The binder covered an alanine-rich helix on a muconolactone isomerase domain-containing protein from Pseudomonadota, along with the loop after that helix, a neighboring helical stretch and some polar strand residues. It was an antibody Fv, made of heavy-chain (HC) and light-chain (LC) variable domains.

Target sequence: MQVLLHAHLRKPDRMSNQEFFGAWKQESAAVAAGVAAGVIQKVWKVPGRYEVIAIVEVESVEQIDALTHSLPLFKLGYDFMCDFQWTLLGSYEEWSQRLEVLAGE

Starting design: VH: EVQLVQSGAEVKKPGSSVKVSCKASGGNVILAFSSWVRQAPGQGLEWMGGIFPVFDTINYAQKFQGRVTITADESTSTAYMELSSLRSEDTAVYYCARLIFSFEEPPQWHFSWGQGTLVTVSS VL: NFMLTQPHSVSESPGKTVTISCTRSSGSIGNNDVYWYQQRPGSAPTTVIYRDDKRPSGVPDRFSGSIDSSSNSASLTISGLKTEDEADYYCQSVDSTRRALVFGGGTKLTVL

Predicted structure:
Amino acid sequence: MQVLLHAHLRKPDRMSNQEFFGAWKQESAAVAAGVAAGVIQKVWKVPGRYEVIAIVEVESVEQIDALTHSLPLFKLGYDFMCDFQWTLLGSYEEWSQRLEVLAGE
Amino acid sequence: EVQLVQSGAEVKKPGSSVKVSCKASGGNVILAFSSWVRQAPGQGLEWMGGIFPVFDTINYAQKFQGRVTITADESTSTAYMELSSLRSEDTAVYYCARLIFSFEEPPQWHFSWGQGTLVTVSS
Amino acid sequence: NFMLTQPHSVSESPGKTVTISCTRSSGSIGNNDVYWYQQRPGSAPTTVIYRDDKRPSGVPDRFSGSIDSSSNSASLTISGLKTEDEADYYCQSVDSTRRALVFGGGTKLTVL
Repeated sequence: MQVLLHAHLRKPDRMSNQEFFGAWKQESAAVAAGVAAGVIQKVWKVPGRYEVIAIVEVESVEQIDALTHSLPLFKLGYDFMCDFQWTLLGSYEEWSQRLEVLAGE
Repeated sequence: EVQLVQSGAEVKKPGSSVKVSCKASGGNVILAFSSWVRQAPGQGLEWMGGIFPVFDTINYAQKFQGRVTITADESTSTAYMELSSLRSEDTAVYYCARLIFSFEEPPQWHFSWGQGTLVTVSS
Repeated sequence: NFMLTQPHSVSESPGKTVTISCTRSSGSIGNNDVYWYQQRPGSAPTTVIYRDDKRPSGVPDRFSGSIDSSSNSASLTISGLKTEDEADYYCQSVDSTRRALVFGGGTKLTVL
């Protein structure tokens, strides 16, 4: 099943750019590997914001937590600056077919 | 640059197992994904499976499911592939391919390939 | 499950341009990144294109990759052909639903 990840990083006021972007650099390594391994279907950086959007293929809801806890930002203890939102995605074609039934009451 | 060095050629009997290693050395890089690919004489590249240690994920090609075991030792930067119940048609060159991110060059992601390990299965 | 189909062989003269196709059998070619590998006889493969159209350091800019959504294919283009370009070329993509790598059958490039 496909899930949307919207990741937002909140840089702490006292954290140096070197530490903040250094941690993100390690996260970016895991992201690129996830793309190559087929875990991550597509990924985008939101211009002008510390945000990333990804489409992720998972086999179960339990994999969402497993993936999240395996990320470098979480393993390195930077989870306090992470706001990750996961949204299940359904087929629009299936929805369109269902609309025929719903509209025909 | 990062170099992938595989273990040496092996001659095996049918029904036995082989374990091939792939060690990364040199450079200042992150090793993120390891893949194993074989090539029978005169044939194309055939994916066997891969390991993604960050997500503790291991995937095998259906053809090899139940016969192949892929592992990694992060402390030694070494990946392993073990193929059991060997047959003559398993005679091939076995390659590791590892996804690498280099910090010391223009930043980039690409697969680096080992030199290959010839495994010959003969009675 | 999808397959990647390449021509078995292509040939062209030195200095000319050749294009090697890689057609995806199901699902969009754009859904997953495409990689290209060069393999000279007796040697390990080397990466010439990654993530559709990007070149690793050291790969000449006469190598280029592209995606064509209308034909559902990727292409490797080699301009200014040299005799050292004579090799087997493989495309590779990812099946995200199976988390599996998919290789094309390979194309033998002959430079005459």

Structures and outcomes were computed rather than measured, with each edit judged by how the predicted interface scored. Numbering runs sequentially along each chain and follows no antibody scheme. Binder residues carry HC or LC, and residues without a prefix belong to the target. Each variant was made from the baseline, the best design up to that point, and compared with it.

The first variant combined HC W109L with LC V94Y. The tryptophan, in CDR-H3, lay against target A29 and A32, while the valine, in CDR-L3, only grazed V35 through G38. The pair scored far below the baseline and was dropped. No reliable binding pose emerged. Losing a broad ring or crowding the end of the helix could have been responsible, but the two effects could not be separated.

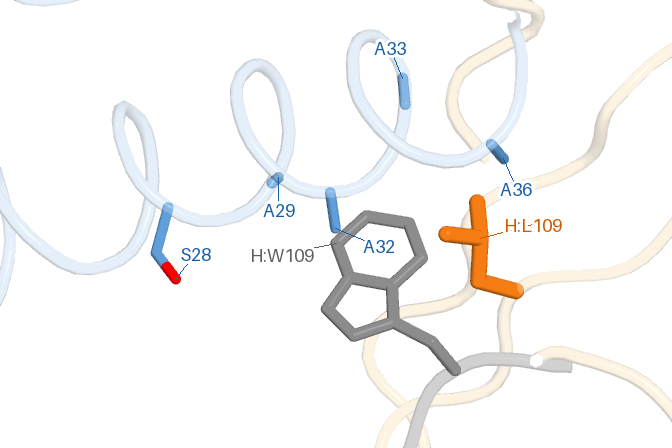
HC W109L beside target A29, A32 and A33, with the old side chain in gray, the new one in orange and target residues in blue. In every panel, a dashed line is a polar contact in that particular model; the description keeps to bonds found in a majority of the models.

HC F55Q replaced a CDR-H2 phenylalanine that nestled among V39, L67, S70 and L71. This variant scored below the baseline. Its placement on the target was uncertain, but a polar amide was probably a poor substitute for an aromatic ring in such a largely hydrophobic patch.

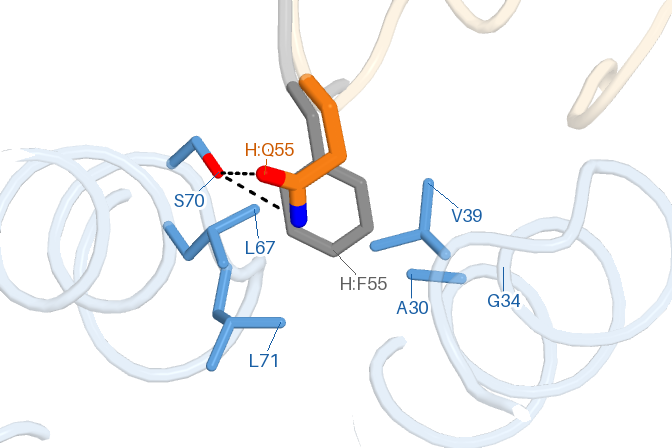
HC F55Q with target V39, L67, S70 and L71.

Next door, HC V54S altered a valine that rested on S70 and hydrogen-bonded to it through the backbone. The result was about level with the baseline, and the edit was not kept. Serine scarcely reached S70, and HC F55 lost its contact with V39, which suggested that neither contact was critical.

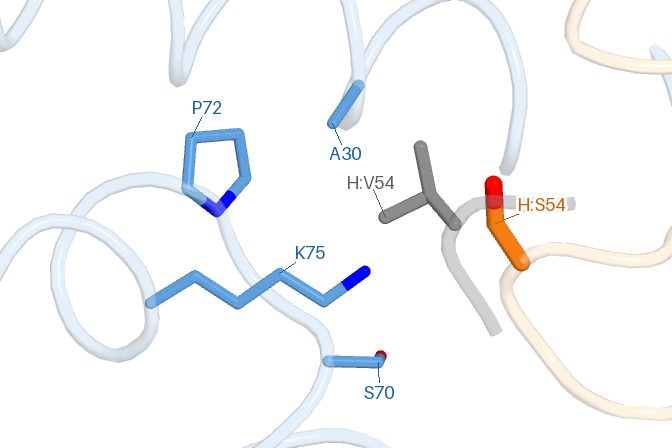
HC V54S near target S70, P72 and K75.

In CDR-L3, LC R99N shortened an arginine that lay along G38 and V39 and donated a hydrogen bond to the backbone of E57. It scored below the baseline, with no dependable pose to inspect. Asparagine lacks both the reach and the positive charge of arginine, and either might have mattered beside this acidic part of the target.

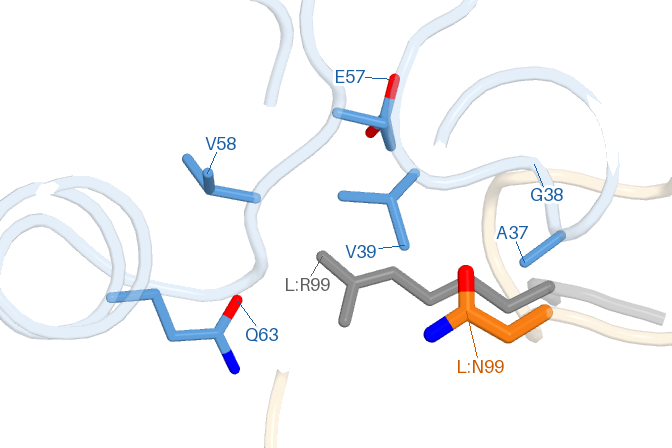
LC R99N with target G38, V39 and E57.

HC F52I/F101V exchanged two rings for branched aliphatic side chains. HC F52, in CDR-H2, covered A33, G34, A37 and V39, whereas HC F101, in CDR-H3, only brushed K25. The variant scored far above the baseline, and both edits were carried forward. The isoleucine touched A37, and the valine settled onto A29. Elsewhere, HC F33 gained A33, HC V54 traded its packing and hydrogen bond at S70 for contact with A30 and P72, and HC F55 lost V39. Smaller side chains may have let the loops sit better around the helix, although neither edit was tested alone.

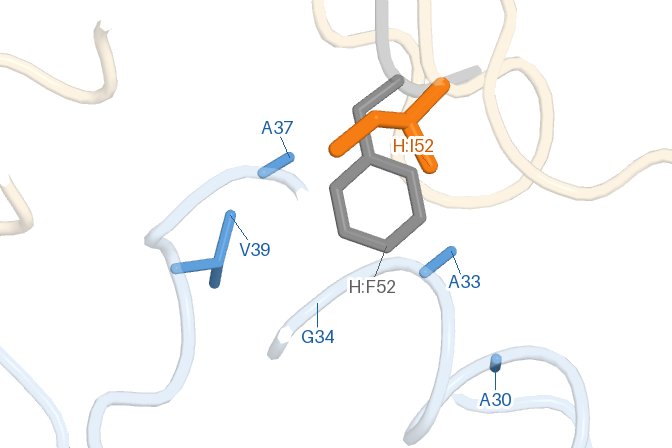
HC F52I against target A33, G34, A37 and V39.

LC N31S changed a CDR-L1 asparagine that made only glancing contact with Q41 and K42. It scored on a par with the baseline and was set aside. Serine stayed just as marginal, as might be expected of a swap between small polar residues at the rim.

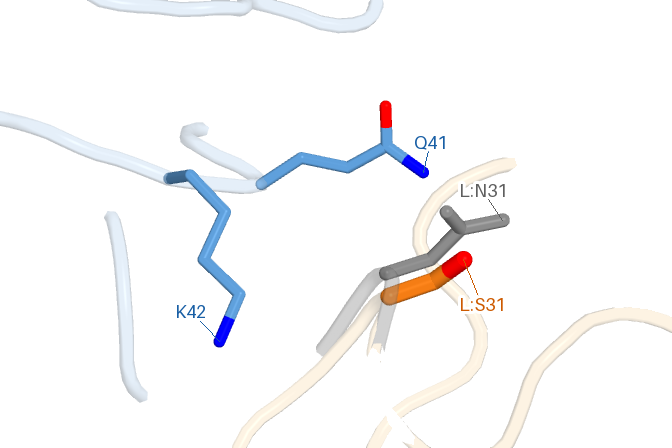
LC N31S beside target Q41 and K42.

HC I30T/F55W edited a CDR-H1 isoleucine resting on A29 and the CDR-H2 phenylalanine, which now lay against A30 and L71. The score hardly moved, so the baseline stood. Threonine kept the A29 contact. Tryptophan spread across A30, V39, I40, L67 and L71 and hydrogen-bonded to the backbone of A30. The patch apparently had room for a larger aromatic, but wider contact brought no net gain in this pairing.

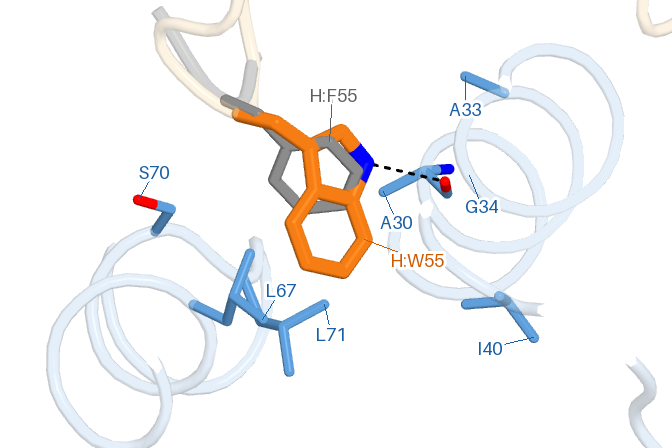
HC F55W among target A30, I40, L67 and L71.

HC A32P put proline in place of a CDR-H1 alanine that touched A33. This scored above the baseline and replaced it. Proline held on to A33 and also reached A29, one helical turn away. Its compact ring probably fitted the shallow surface left by these alanines, and its restricted backbone may have steadied the loop.

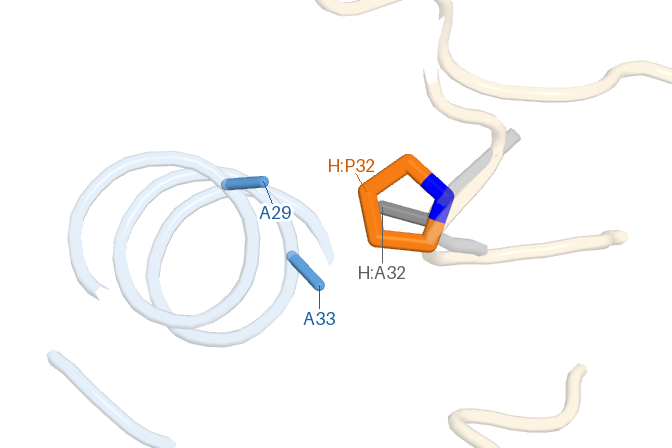
HC A32P with target A29 and A33.

LC G30W added a large side chain in CDR-L1, where glycine was by then only just in contact with K42. The variant roughly matched the baseline and was not retained. Tryptophan lay against K42 and W44 and made a backbone hydrogen bond to K42. These added contacts did not explain the unchanged outcome.

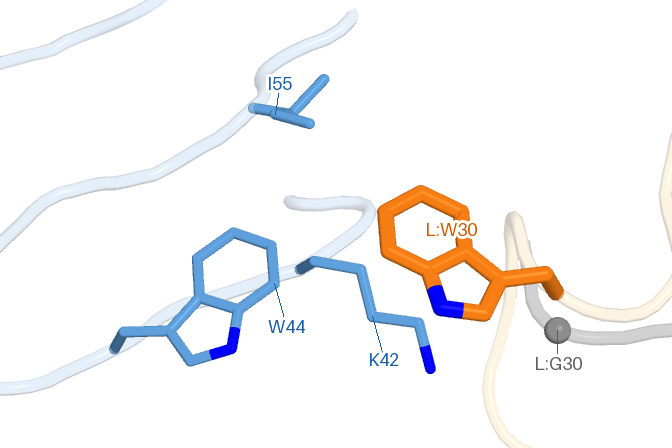
LC G30W near target K42, W44 and I55.

HC L31S/F33Y changed two CDR-H1 residues: a leucine with no persistent target contact and a phenylalanine spanning A33, A36 and A37. Together they scored about the same as the baseline, and neither was kept. Serine also stayed clear of the target, while tyrosine covered the same alanines, presumably because it preserved the flat aromatic face.

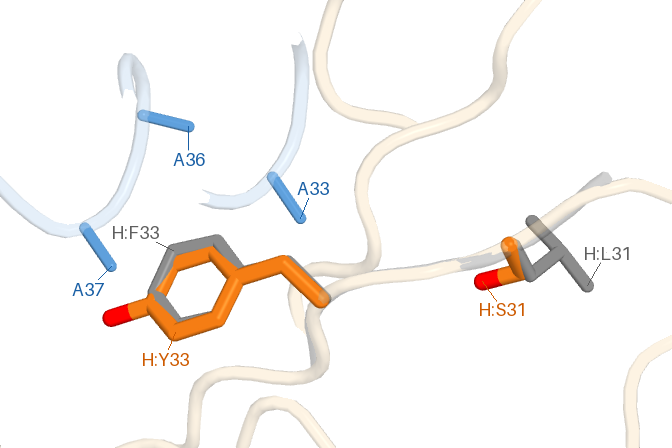
HC L31S/F33Y with target A33, A36 and A37.

HC T57M lengthened a CDR-H2 threonine that had no lasting contact with the target. Scoring above the baseline, it was carried forward. Methionine reached V39, in the loop after the alanine-rich helix. Its long, flexible, nonpolar side chain likely extended the hydrophobic interface across a gap that threonine could not span.

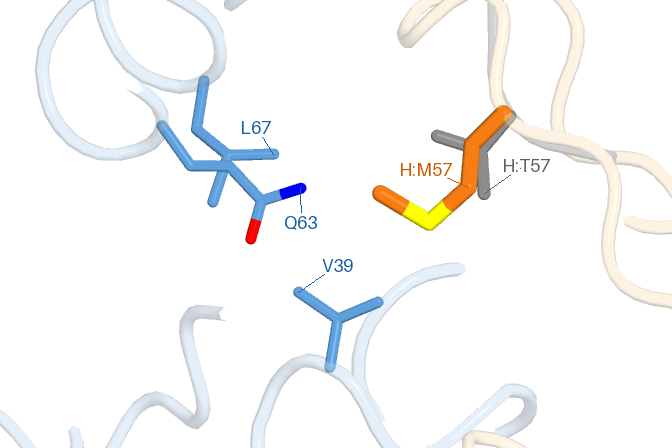
HC T57M near target V39, Q63 and L67.

In HC I30F/V54N, the original isoleucine touched A29, and the valine leaned on P72 while making a backbone hydrogen bond to K75. The variant came out even with the baseline, which stayed in place. Phenylalanine met both Q26 and A29. Asparagine preserved the valine's contacts and added a hydrogen bond to the backbone of S70, but HC L99 lost A36. Gains and losses may have cancelled, or both positions may simply have been tolerant.

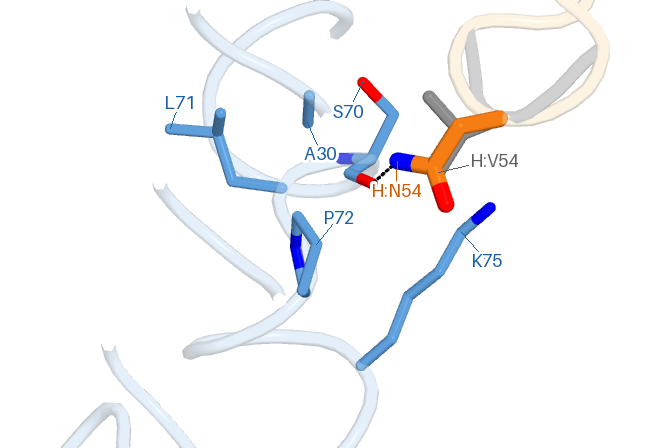
HC V54N beside target S70, P72 and K75.

LC R99K swapped one basic residue for another. By this stage the arginine lay against V39 and E59, formed a salt bridge with E59, and hydrogen-bonded to Q63 and the backbone of E57. The score was essentially unchanged, and arginine was retained. Lysine rested on G38 and V39 without those polar bonds, and HC F55 lost L67. Taken with the asparagine result, this suggested that a long, positive side chain mattered more than any particular hydrogen bond.

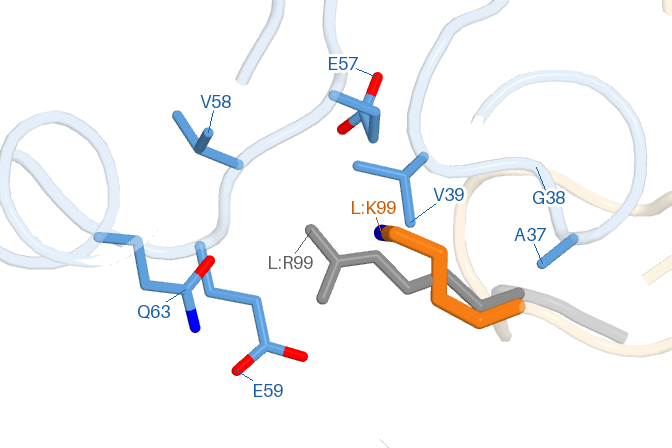
LC R99K with target G38, V39, E57, E59 and Q63.

HC F33Y was then made alone, at the ring covering A33, A36 and A37. It scored level with the baseline and was not adopted. Tyrosine again touched the same residues, so its hydroxyl seemed neither to help nor to interfere.

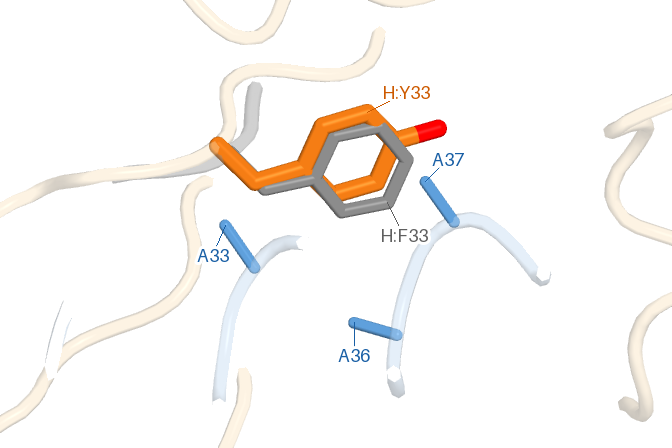
HC F33Y against target A33, A36 and A37.

LC N31P/R99F replaced the asparagine skimming Q41 and K42 and the arginine engaged with V39, E57, E59 and Q63. This combination scored below the baseline. Proline remained peripheral, and phenylalanine touched A37 in place of the arginine's partners. In addition, HC I52 lost A37, HC F55 lost L67, and LC S96 lost its hydrogen bond to the backbone of G38. Removal of the long cationic side chain was a plausible cause, consistent with the asparagine and lysine variants, although the proline could have contributed.

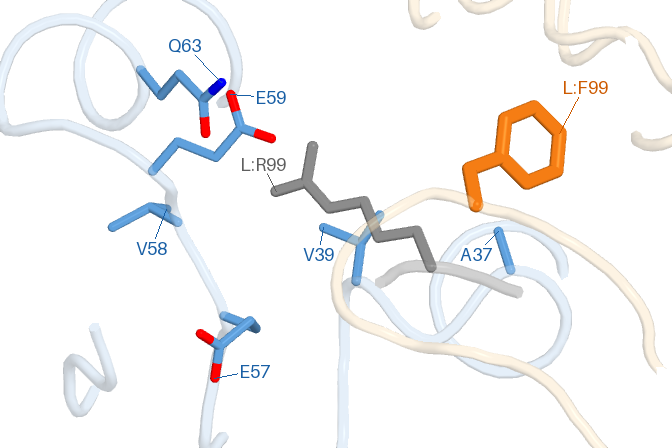
LC R99F with target A37, V39, E57 and E59.

HC W109R introduced a charge where the CDR-H3 tryptophan now lay over A32 and V35. It scored much like the baseline and was left out. Arginine hydrogen-bonded to S28, while HC L99 lost contact with A36. The new polar bond may have offset the lost packing, and the indole ring appeared dispensable in this background.

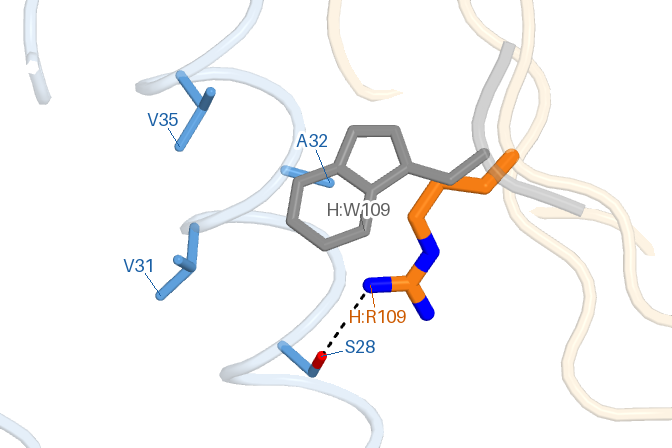
HC W109R near target S28, A32 and V35.

HC P32K was paired with LC V94Y. The proline sat on A29 and A33, and the valine had come to rest on A37 and G38. The variant scored far below the baseline. Lysine kept only A29, while tyrosine still touched A37 and G38. HC L99 gained A33, but HC I52 lost it, HC V54 left P72, and the hydrogen bond from LC S96 to G38 disappeared. Both variants containing LC V94Y fell steeply, hinting that a bulky ring crowded the helix end. That edit was never isolated, however, and this variant also removed a favorable proline.

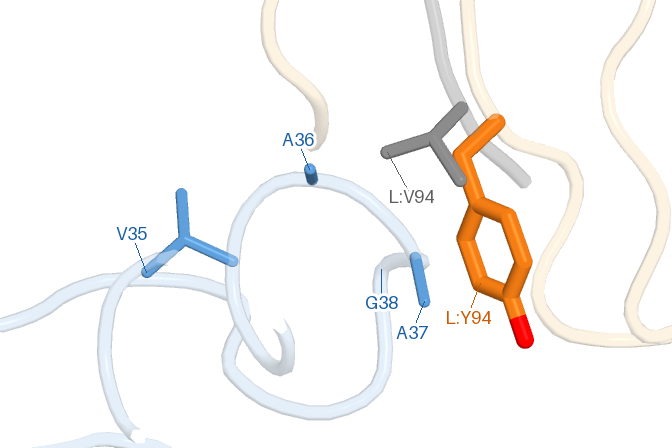
LC V94Y beside target V35, A36, A37 and G38.

LC T97H changed a CDR-L3 threonine that lightly brushed E57. It scored neither clearly above nor below the baseline and was not kept. Histidine made equally faint contact, suggesting that this side chain contributed little to the interface.

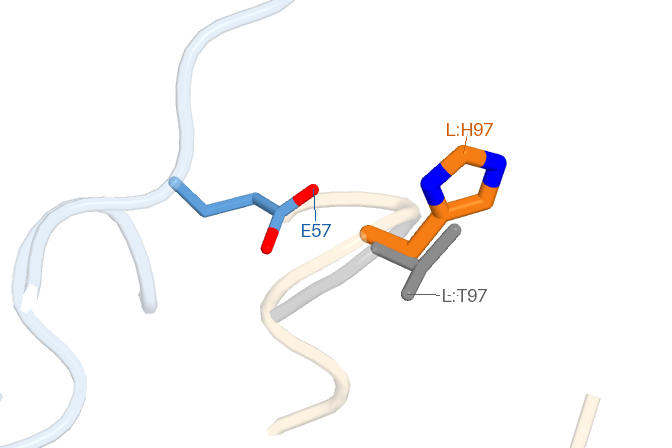
LC T97H beside target E57.

The best design overall carried HC A32P/F52I/T57M/F101V with an unchanged LC. It scored far above the starting design, and its interface was predicted with confidence.

Final design: VH: EVQLVQSGAEVKKPGSSVKVSCKASGGNVILPFSSWVRQAPGQGLEWMGGIIPVFDMINYAQKFQGRVTITADESTSTAYMELSSLRSEDTAVYYCARLIVSFEEPPQWHFSWGQGTLVTVSS VL: NFMLTQPHSVSESPGKTVTISCTRSSGSIGNNDVYWYQQRPGSAPTTVIYRDDKRPSGVPDRFSGSIDSSSNSASLTISGLKTEDEADYYCQSVDSTRRALVFGGGTKLTVL

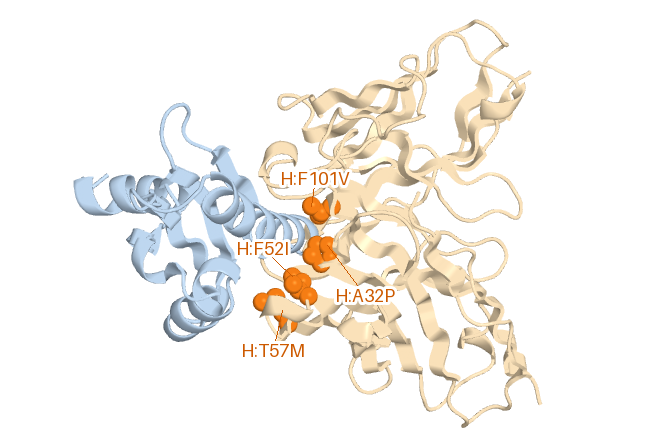
The whole final complex, with the target in pale blue, the binder in pale orange and the side chains that differ from the start as orange spheres.

The predictions favored close, nonpolar packing on the target's A29, A32, A33, A36 and A37. Compact side chains suited this shallow face: proline at HC 32, and isoleucine at HC 52 together with valine at HC 101. HC L99 and HC F111 also covered the helix, as did an aromatic ring at HC 33, where phenylalanine and tyrosine served equally. Beside the helix, the preferred residues were an aromatic at HC 55, against L67 and L71, and methionine at HC 57, reaching V39.

On the polar side, the predictions favored arginine or lysine at LC 99, near E57 and E59. LC D33 formed a salt bridge with K42 but was never edited. The changes to avoid were a polar amide at HC 55, a neutral replacement at LC 99 and, on the evidence of paired edits only, tyrosine at LC 94 with either lysine at HC 32 or leucine at HC 109. Extra contacts from HC 30, HC 54 or LC 30 brought no predicted gain in binding.